User: The residue that stands out on this bacterial protein, a zeta toxin domain-containing protein, is an aspartate at the edge of a greasy helical ridge. A three-helix minibinder is modelled against that ridge. What is there to work with?

Target: MKPEMIVVAGPSGSGKSRYFRVHDFGIASFNVDDRCAELNRGSYRDISAEMRARAQLECQQFIDECTLRRTSFAVETTLRTTIAIEQATRARSAGFAIKMVFVATDNVQSNILRVVLRGLDGGHSAPVQRIVEIYRQSLANLGRALAVFDEIALYDSSAHDQPPRLVRVYRDQRIAFDEPRPPDG
Starting binder: MKKFRRLLRRLIPIIRRLFRRIGRRRGVSEERAEELFESMIEYLEETKSEEVLFEFVSRIKEAANE

Modelled complex:
Amino acid sequence: MKPEMIVVAGPSGSGKSRYFRVHDFGIASFNVDDRCAELNRGSYRDISAEMRARAQLECQQFIDECTLRRTSFAVETTLRTTIAIEQATRARSAGFAIKMVFVATDNVQSNILRVVLRGLDGGHSAPVQRIVEIYRQSLANLGRALAVFDEIALYDSSAHDQPPRLVRVYRDQRIAFDEPRPPDG
Amino acid sequence: MKKFRRLLRRLIPIIRRLFRRIGRRRGVSEERAEELFESMIEYLEETKSEEVLFEFVSRIKEAANE
């Protein structure tokens, strides 16, 4: 049986960390934000650029070790860059099955409110301009991920205070599931 | 457009106070709360949408009263 690489992806404020915690998949996992908090005495506030860079390096080392040892693993990303796609490409070449859970809202306003209010509540946050940029980049890179990932499950997290809904699954770049749900509020 | 700008200008002090109240309750510095506030106001100015503005104000007031 092939080892698996699972990528939980989506823009900031999508609910990916709340509803698809990588630590809950029952396989090896790494979360950069959680590692930053560990390096910062348990606090998600005031994470330095150096702490984040350190945690990101540790994440890459984690991925490299899992790939070498053929250990299934899960990681989380905003998908604002192609780095996770490059990591998945290498794991696929090493014989991994590559799967993504992608979580997004249908508008960036929901993301802004969630992230800013989370920051005011002492959690991880970002300036609004950065939230908007990540939203746009994440959705653009989802298109690139279709060419690489064996399976992508798309979830809609637009509904306030409700679990994300599975709306589409792609397998080998083809639609394998499509929820025929009328749009309503 | 002038109506939206006037409305936003009137709401800015209220939104700022709400941001500071929420942050103070959770030990967030006034500087950090102000940074988040300023970035949100910049976004609201760019949207030029009363609907988005009222939605944001409503959600922020709700959070402040929790």

Reply: The aspartate is the target's Asp121. Beside it run the target's Ile112, Leu113, Val116, Leu117 and Leu120, with Gln109 at one end and a loop through Ser125 and Pro127 alongside. On the binder, Arg26 forms a salt bridge with Asp121, Phe19, Ile22 and Leu36 cover Leu120, and Tyr43 and Phe56 reach Gln109 and Ile112. Structures and rankings here are all computed, and only experiments could confirm them.

User: Take a candidate with three swaps: Arg32 to Gly, Leu36 to Met and Phe56 to Arg. In the starting binder, Arg32 hydrogen-bonds to the backbone of the target's Gly123, Leu36 lies on Gly119 and Leu120, and Phe56 covers Gln109, Ile112 and Leu113. How does it compare?

Reply: It ranks far lower than the starting design, which stays the incumbent. The model settles on no reliable placement, so there are no new contacts to read. Putting a charged arginine where Phe56 meets greasy residues is a plausible problem, but three swaps came together and none can be singled out.

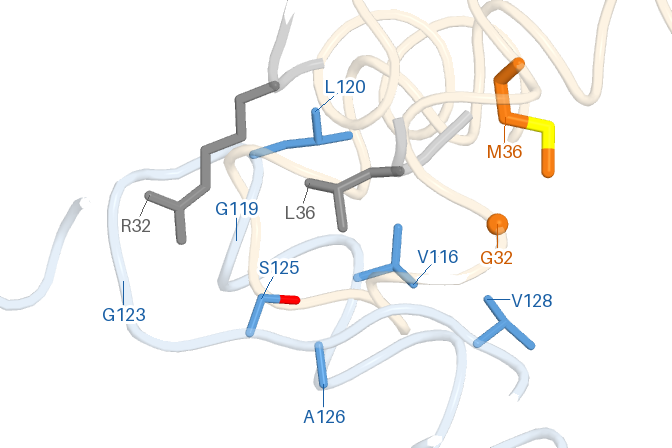
Close-up of Leu36 to Met and Arg32 to Gly laid onto the earlier pose, with old side chains gray, new ones orange and target residues blue, including Gly119, Leu120 and Gly123. The close-ups each come from a single predicted structure, whose polar contacts are dashed; some don't hold up in repeat predictions, and the text doesn't count them.

User: Now Arg32 alone, at the start of helix 2, changed to Asp. That removes the side chain that bonds to Gly123's backbone and reverses its charge. What happens?

Reply: The candidate outperforms the incumbent in silico, so Asp32 is carried forward. The new side chain has no steady contact with the target, and the hydrogen bond is gone. The contacts don't explain the gain; they suggest only that the lost bond is dispensable.

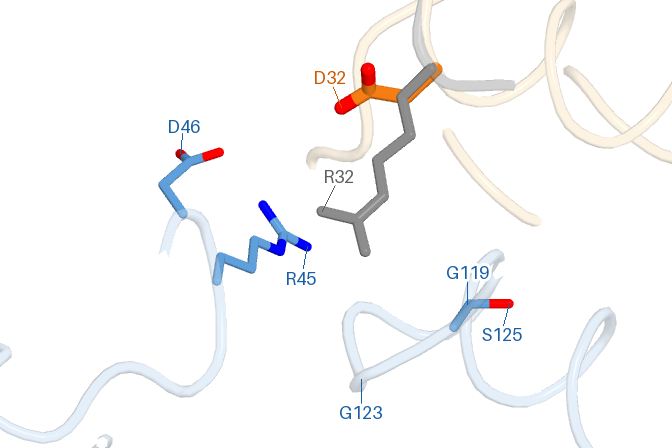
Close-up of Arg32 to Asp, with the target's Arg45, Asp46, Gly119, Gly123 and Ser125.

User: Next, Phe19 to Ala. Phe19 sits on helix 1 with its ring against the target's Val116 and Leu120. How much does the ring matter?

Reply: A great deal, by this prediction: the candidate ranks far below the incumbent, and Phe19 stays. No dependable pose emerges. The likely reason is that alanine is too small to replace the greasy surface the ring supplies.

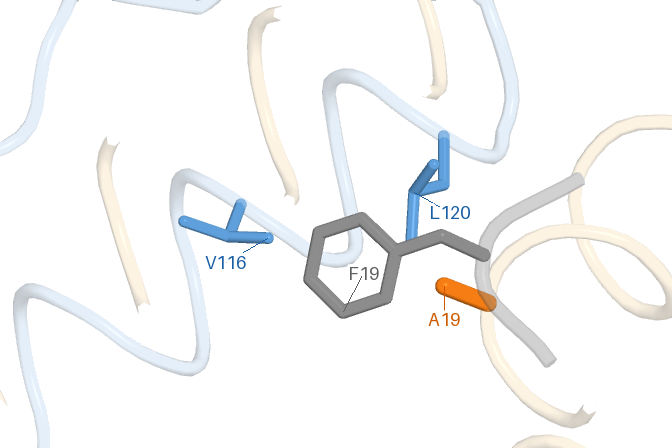
Close-up of Phe19 to Ala, with the target's Val116 and Leu120.

User: On helix 3, Glu55 only grazes the target's Leu113. What if it becomes Phe?

Reply: This swap is predicted to boost binding, and Phe55 joins Asp32 in the incumbent. The new ring lies against Gln109 and Leu113. Probably an uncharged side chain suits this patch better than an acid, which gains little from sitting beside a leucine.

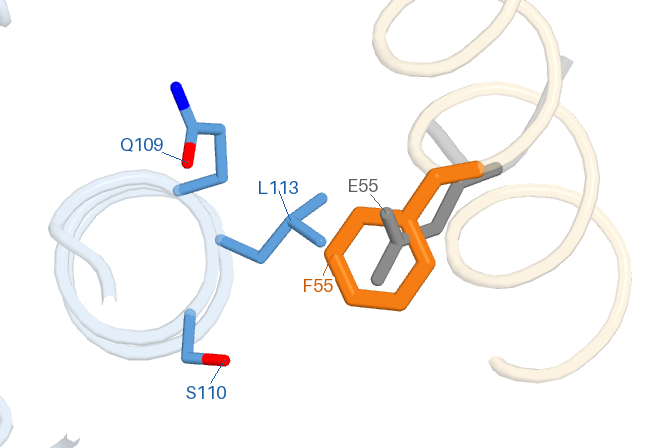
Close-up of Glu55 to Phe, with the target's Gln109, Ser110 and Leu113.

User: Back to helix 1, where Ile22 rests on Leu120. Tyrosine there would be larger and could also form hydrogen bonds. Does Ile22 to Tyr help?

Reply: It ranks far lower than the incumbent, so Ile22 is kept. Yet Tyr22 still covers Leu120 and adds both packing and a hydrogen bond with Asp121. On paper that is more contact, not less. Perhaps the bulkier, more polar side chain disturbs a snug greasy fit, at a cost the extra bond doesn't repay.

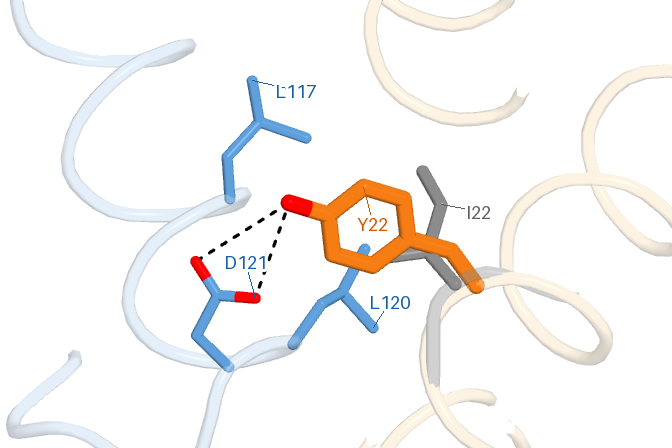
Close-up of Ile22 to Tyr, with the target's Leu117, Leu120 and Asp121.

User: Leu36, in helix 2, covers Gly119 and Leu120. Isoleucine is just as greasy and the same size. Is Leu36 to Ile neutral?

Reply: Not in this model: the swap is predicted to diminish binding, and Leu36 remains. Ile36 keeps both contacts and adds Val116, and the binder's Ile60 picks up Leu113. But Ser39 loses its packing on Val128, and Met40 loses Val116. Since size and greasiness are matched, the branching of the side chain may be what shifts its neighbours.

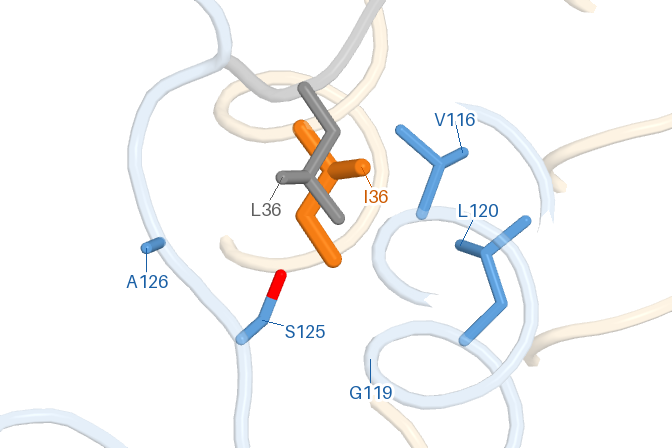
Close-up of Leu36 to Ile, with the target's Val116, Gly119, Leu120, Ser125 and Ala126.

User: Glu62, on helix 3, just brushes the target's His160. What does Glu62 to Pro do at such a marginal contact?

Reply: The candidate drops far below the incumbent, and Glu62 stays. The model finds no trustworthy pose. The probable culprit is the binder's own fold: proline tends to break helices, and this position is within one.

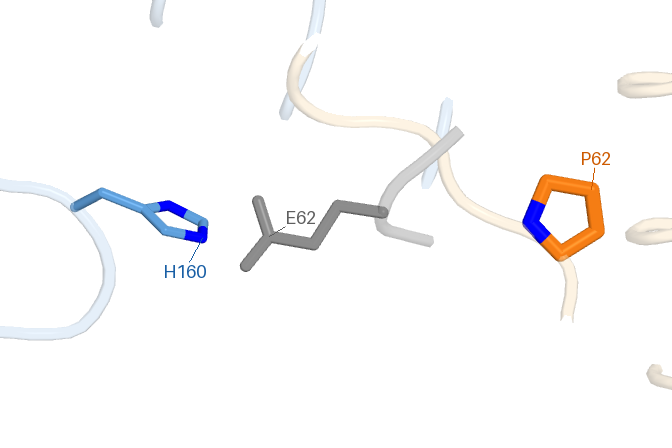
Close-up of Glu62 to Pro laid onto the earlier pose, with the target's His160.

User: Return to Phe19, still touching Val116 and Leu120. Leucine is greasy but has no ring. How does Phe19 to Leu fare?

Reply: It underperforms the incumbent by a wide margin in silico, so Phe19 holds its place. Leu19 keeps Leu120 but loses Val116, while Tyr43 gains packing on Gln109. The shorter side chain probably covers less of the ridge, though one lost contact hardly accounts for so large a drop.

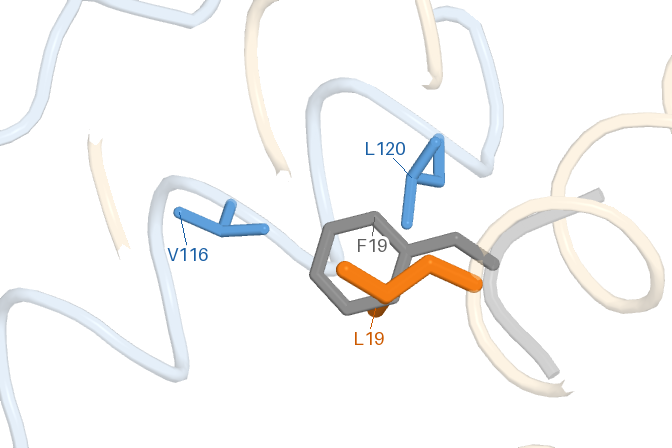
Close-up of Phe19 to Leu, with the target's Val116 and Leu120.

User: Here is another triple: Arg26 to Tyr, Met40 to Tyr and Phe55 to Glu. Arg26 holds the salt bridge with Asp121, Met40 touches Val116, and Phe55 covers Gln109 and Leu113. What is the result?

Reply: It ranks far beneath the incumbent, and none of the three is adopted. There is no convincing pose to inspect. Losing the positive charge opposite Asp121 and restoring an acid near Leu113 could both hurt, but the combination can't say which swap does the damage.

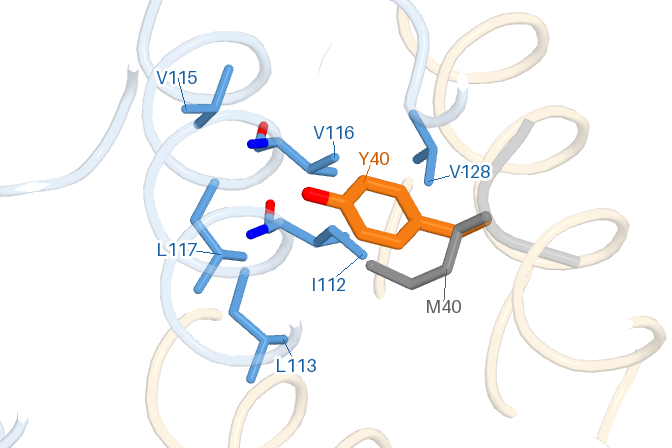
Close-up of Met40 to Tyr laid onto the earlier pose, with the target's Ile112, Leu113, Val115, Val116, Leu117 and Val128.

User: Try Phe19 to Ala again, this time with Phe55 in place. Phe19 still touches Val116 and Leu120. Does the new background change the answer?

Reply: The swap still ranks lower, but the loss is smaller than before Phe55 arrived. Phe19 stays. Ala19 now has a pose and keeps some contact with Leu120, while Val28 loses Leu120 and Met40 loses Val116. Phe55's added contacts may help hold the binder in place. Oddly, alanine falls less far than leucine did, which the contacts don't explain.

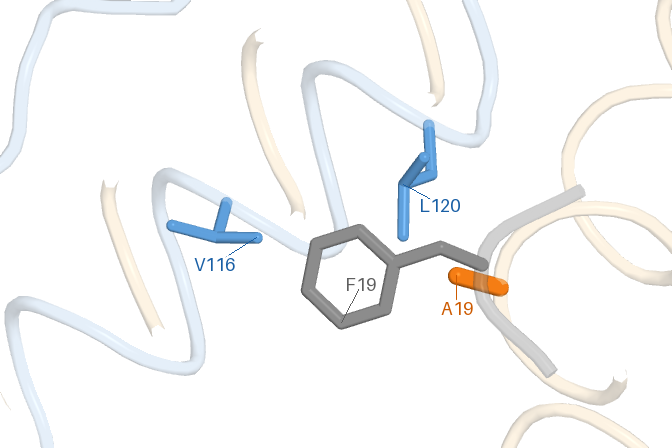
Close-up of Phe19 to Ala in the design carrying Phe55, with the target's Val116 and Leu120.

User: And methionine, which is long, flexible and greasy? Phe19 to Met would replace the ring that meets Val116 and Leu120.

Reply: This candidate ranks level with the incumbent, so Phe19 is retained. Met19 touches Leu120 but not Val116, the same direct contacts leucine had, with a very different result. Methionine's greater length may let it fill the space better than leucine, so a ring doesn't seem essential.

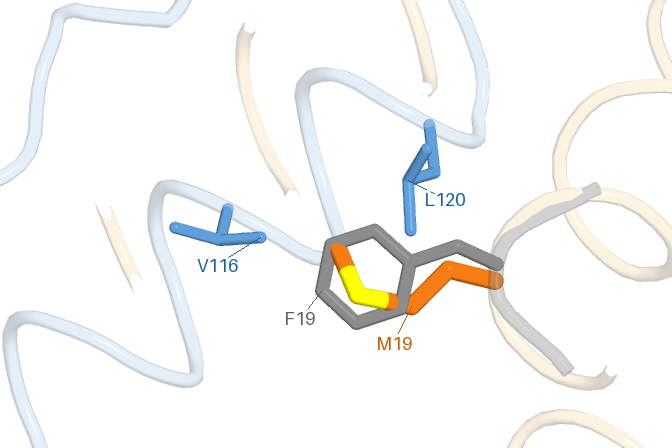
Close-up of Phe19 to Met, with the target's Val116 and Leu120.

User: At Leu36, over Gly119 and Leu120, what about a small polar residue: Leu36 to Ser?

Reply: Predicted binding diminishes sharply, and Leu36 stays. Ser36 merely skims Val116 and Ser125, and the packing on Gly119 and Leu120 is gone. Serine is probably too short and too polar to cover this greasy spot.

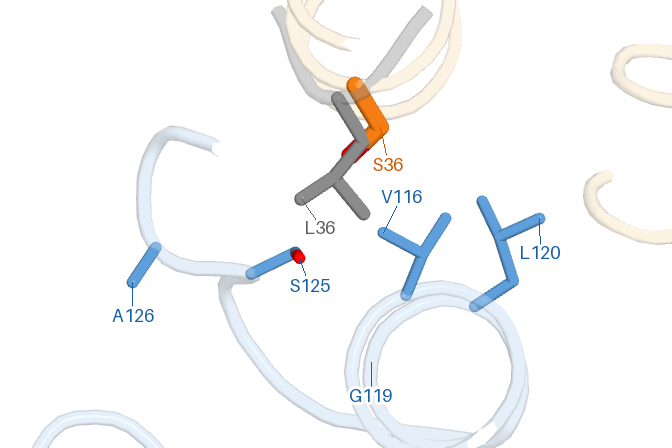
Close-up of Leu36 to Ser, with the target's Val116, Gly119, Leu120, Ser125 and Ala126.

User: Ser39, on helix 2, packs on Pro127 and Val128, and its side chain hydrogen-bonds to Val128's backbone. Threonine keeps the hydroxyl and adds a methyl group. What does Ser39 to Thr do?

Reply: It ranks far lower than the incumbent, so Ser39 is kept. The model no longer commits to a pose. As the hydroxyl is retained, the extra methyl is the natural suspect, perhaps because there is little room for it.

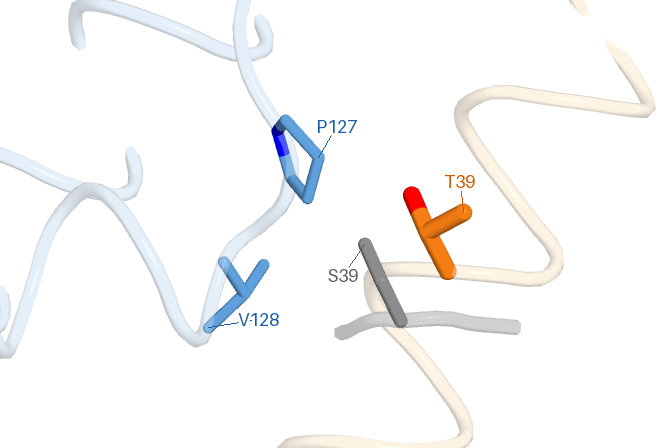
Close-up of Ser39 to Thr, with the target's Pro127 and Val128.

User: Phe55 now covers Gln109 and Leu113. Could a smaller, more polar ring do the job, with Phe55 to His?

Reply: The two are predicted to be on a par, and the incumbent keeps Phe55. His55 makes only slight contact with Leu113, so the phenylalanine's fuller packing seems not to be decisive. Both side chains avoid the original glutamate's negative charge, which may be the feature that counts.

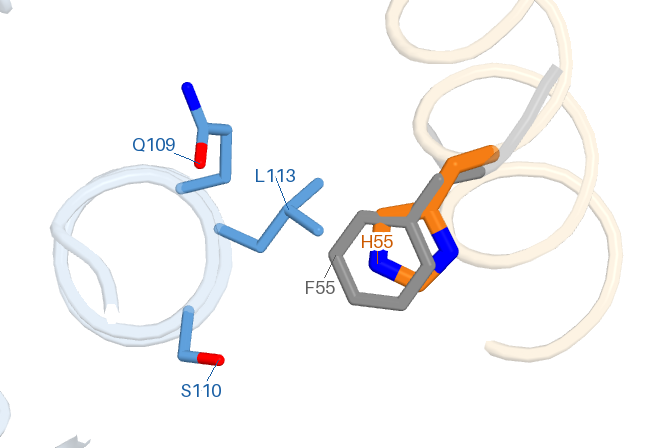
Close-up of Phe55 to His, with the target's Gln109, Ser110 and Leu113.

User: One more triple: Arg26 to Asn, Asp32 to Phe and Ala33 to Val. Arg26 has its salt bridge with Asp121, Asp32 grazes Arg45, and Ala33 grazes Leu120. Does giving up the salt bridge sink it?

Reply: No, the candidate ranks higher than the incumbent, and all three swaps are carried forward. Asn26 hydrogen-bonds to Asp121 and, through its side chain, to Leu120's backbone. Phe32 lies on Gly119 and Ser125, and Val33 on Leu120. Ser39's backbone also gains a hydrogen bond to Gln129. Added greasy cover may outweigh the lost charge pairing, but the swaps were not separated, so none earns the credit alone.

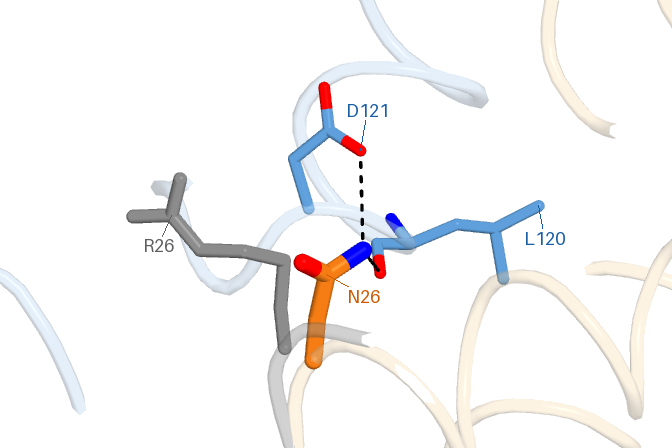
Close-up of Arg26 to Asn, with the target's Leu120 and Asp121.

User: Where does that leave the design?

Reply: This latest incumbent is the best overall, and it ranks far higher than the starting binder. It differs by Arg26 to Asn, Arg32 to Phe (by way of Asp), Ala33 to Val and Glu55 to Phe.

Final binder: MKKFRRLLRRLIPIIRRLFRRIGRRNGVSEEFVEELFESMIEYLEETKSEEVLFFFVSRIKEAANE

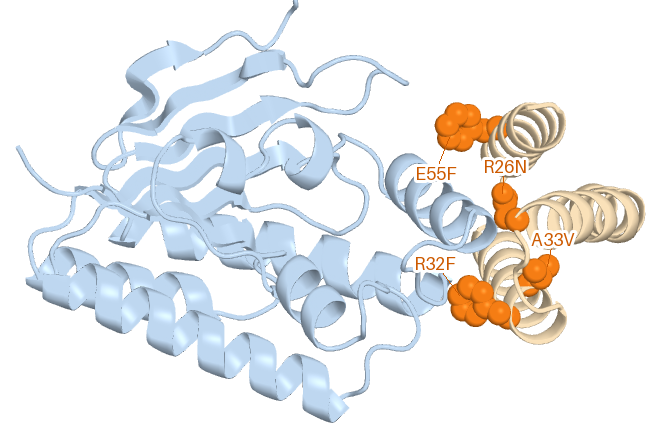
The whole final complex, with the target pale blue, the binder pale orange, and the side chains that differ from the start shown as orange spheres.

User: So what does this target want from a binder?

Reply: The predictions favor a close greasy cover over Val116 and Leu120. Position 19 wants a long, greasy side chain, Phe or Met, rather than Leu or Ala. Position 22 favors Ile over Tyr, even though Tyr makes more contacts. Position 36 favors Leu: Ile costs something, and Ser costs much more.

By the loop, position 39 favors Ser, with its small size and its bond to Val128's backbone; even Thr is predicted to be costly. Near Leu113, position 55 does better with an uncharged ring, Phe or His, than with Glu. At position 62, avoid proline within the helix.

Some lessons are looser. At position 32, Asp alone beats Arg, while Phe is favored only alongside Asn26 and Val33. That same set shows that Arg26's salt bridge with Asp121 can be given up, not that Asn is better by itself. Tyr43, Phe56 and Met40 also line the modelled interface, but Tyr43 was never varied and the other two changed only within losing combinations, so their individual worth remains open.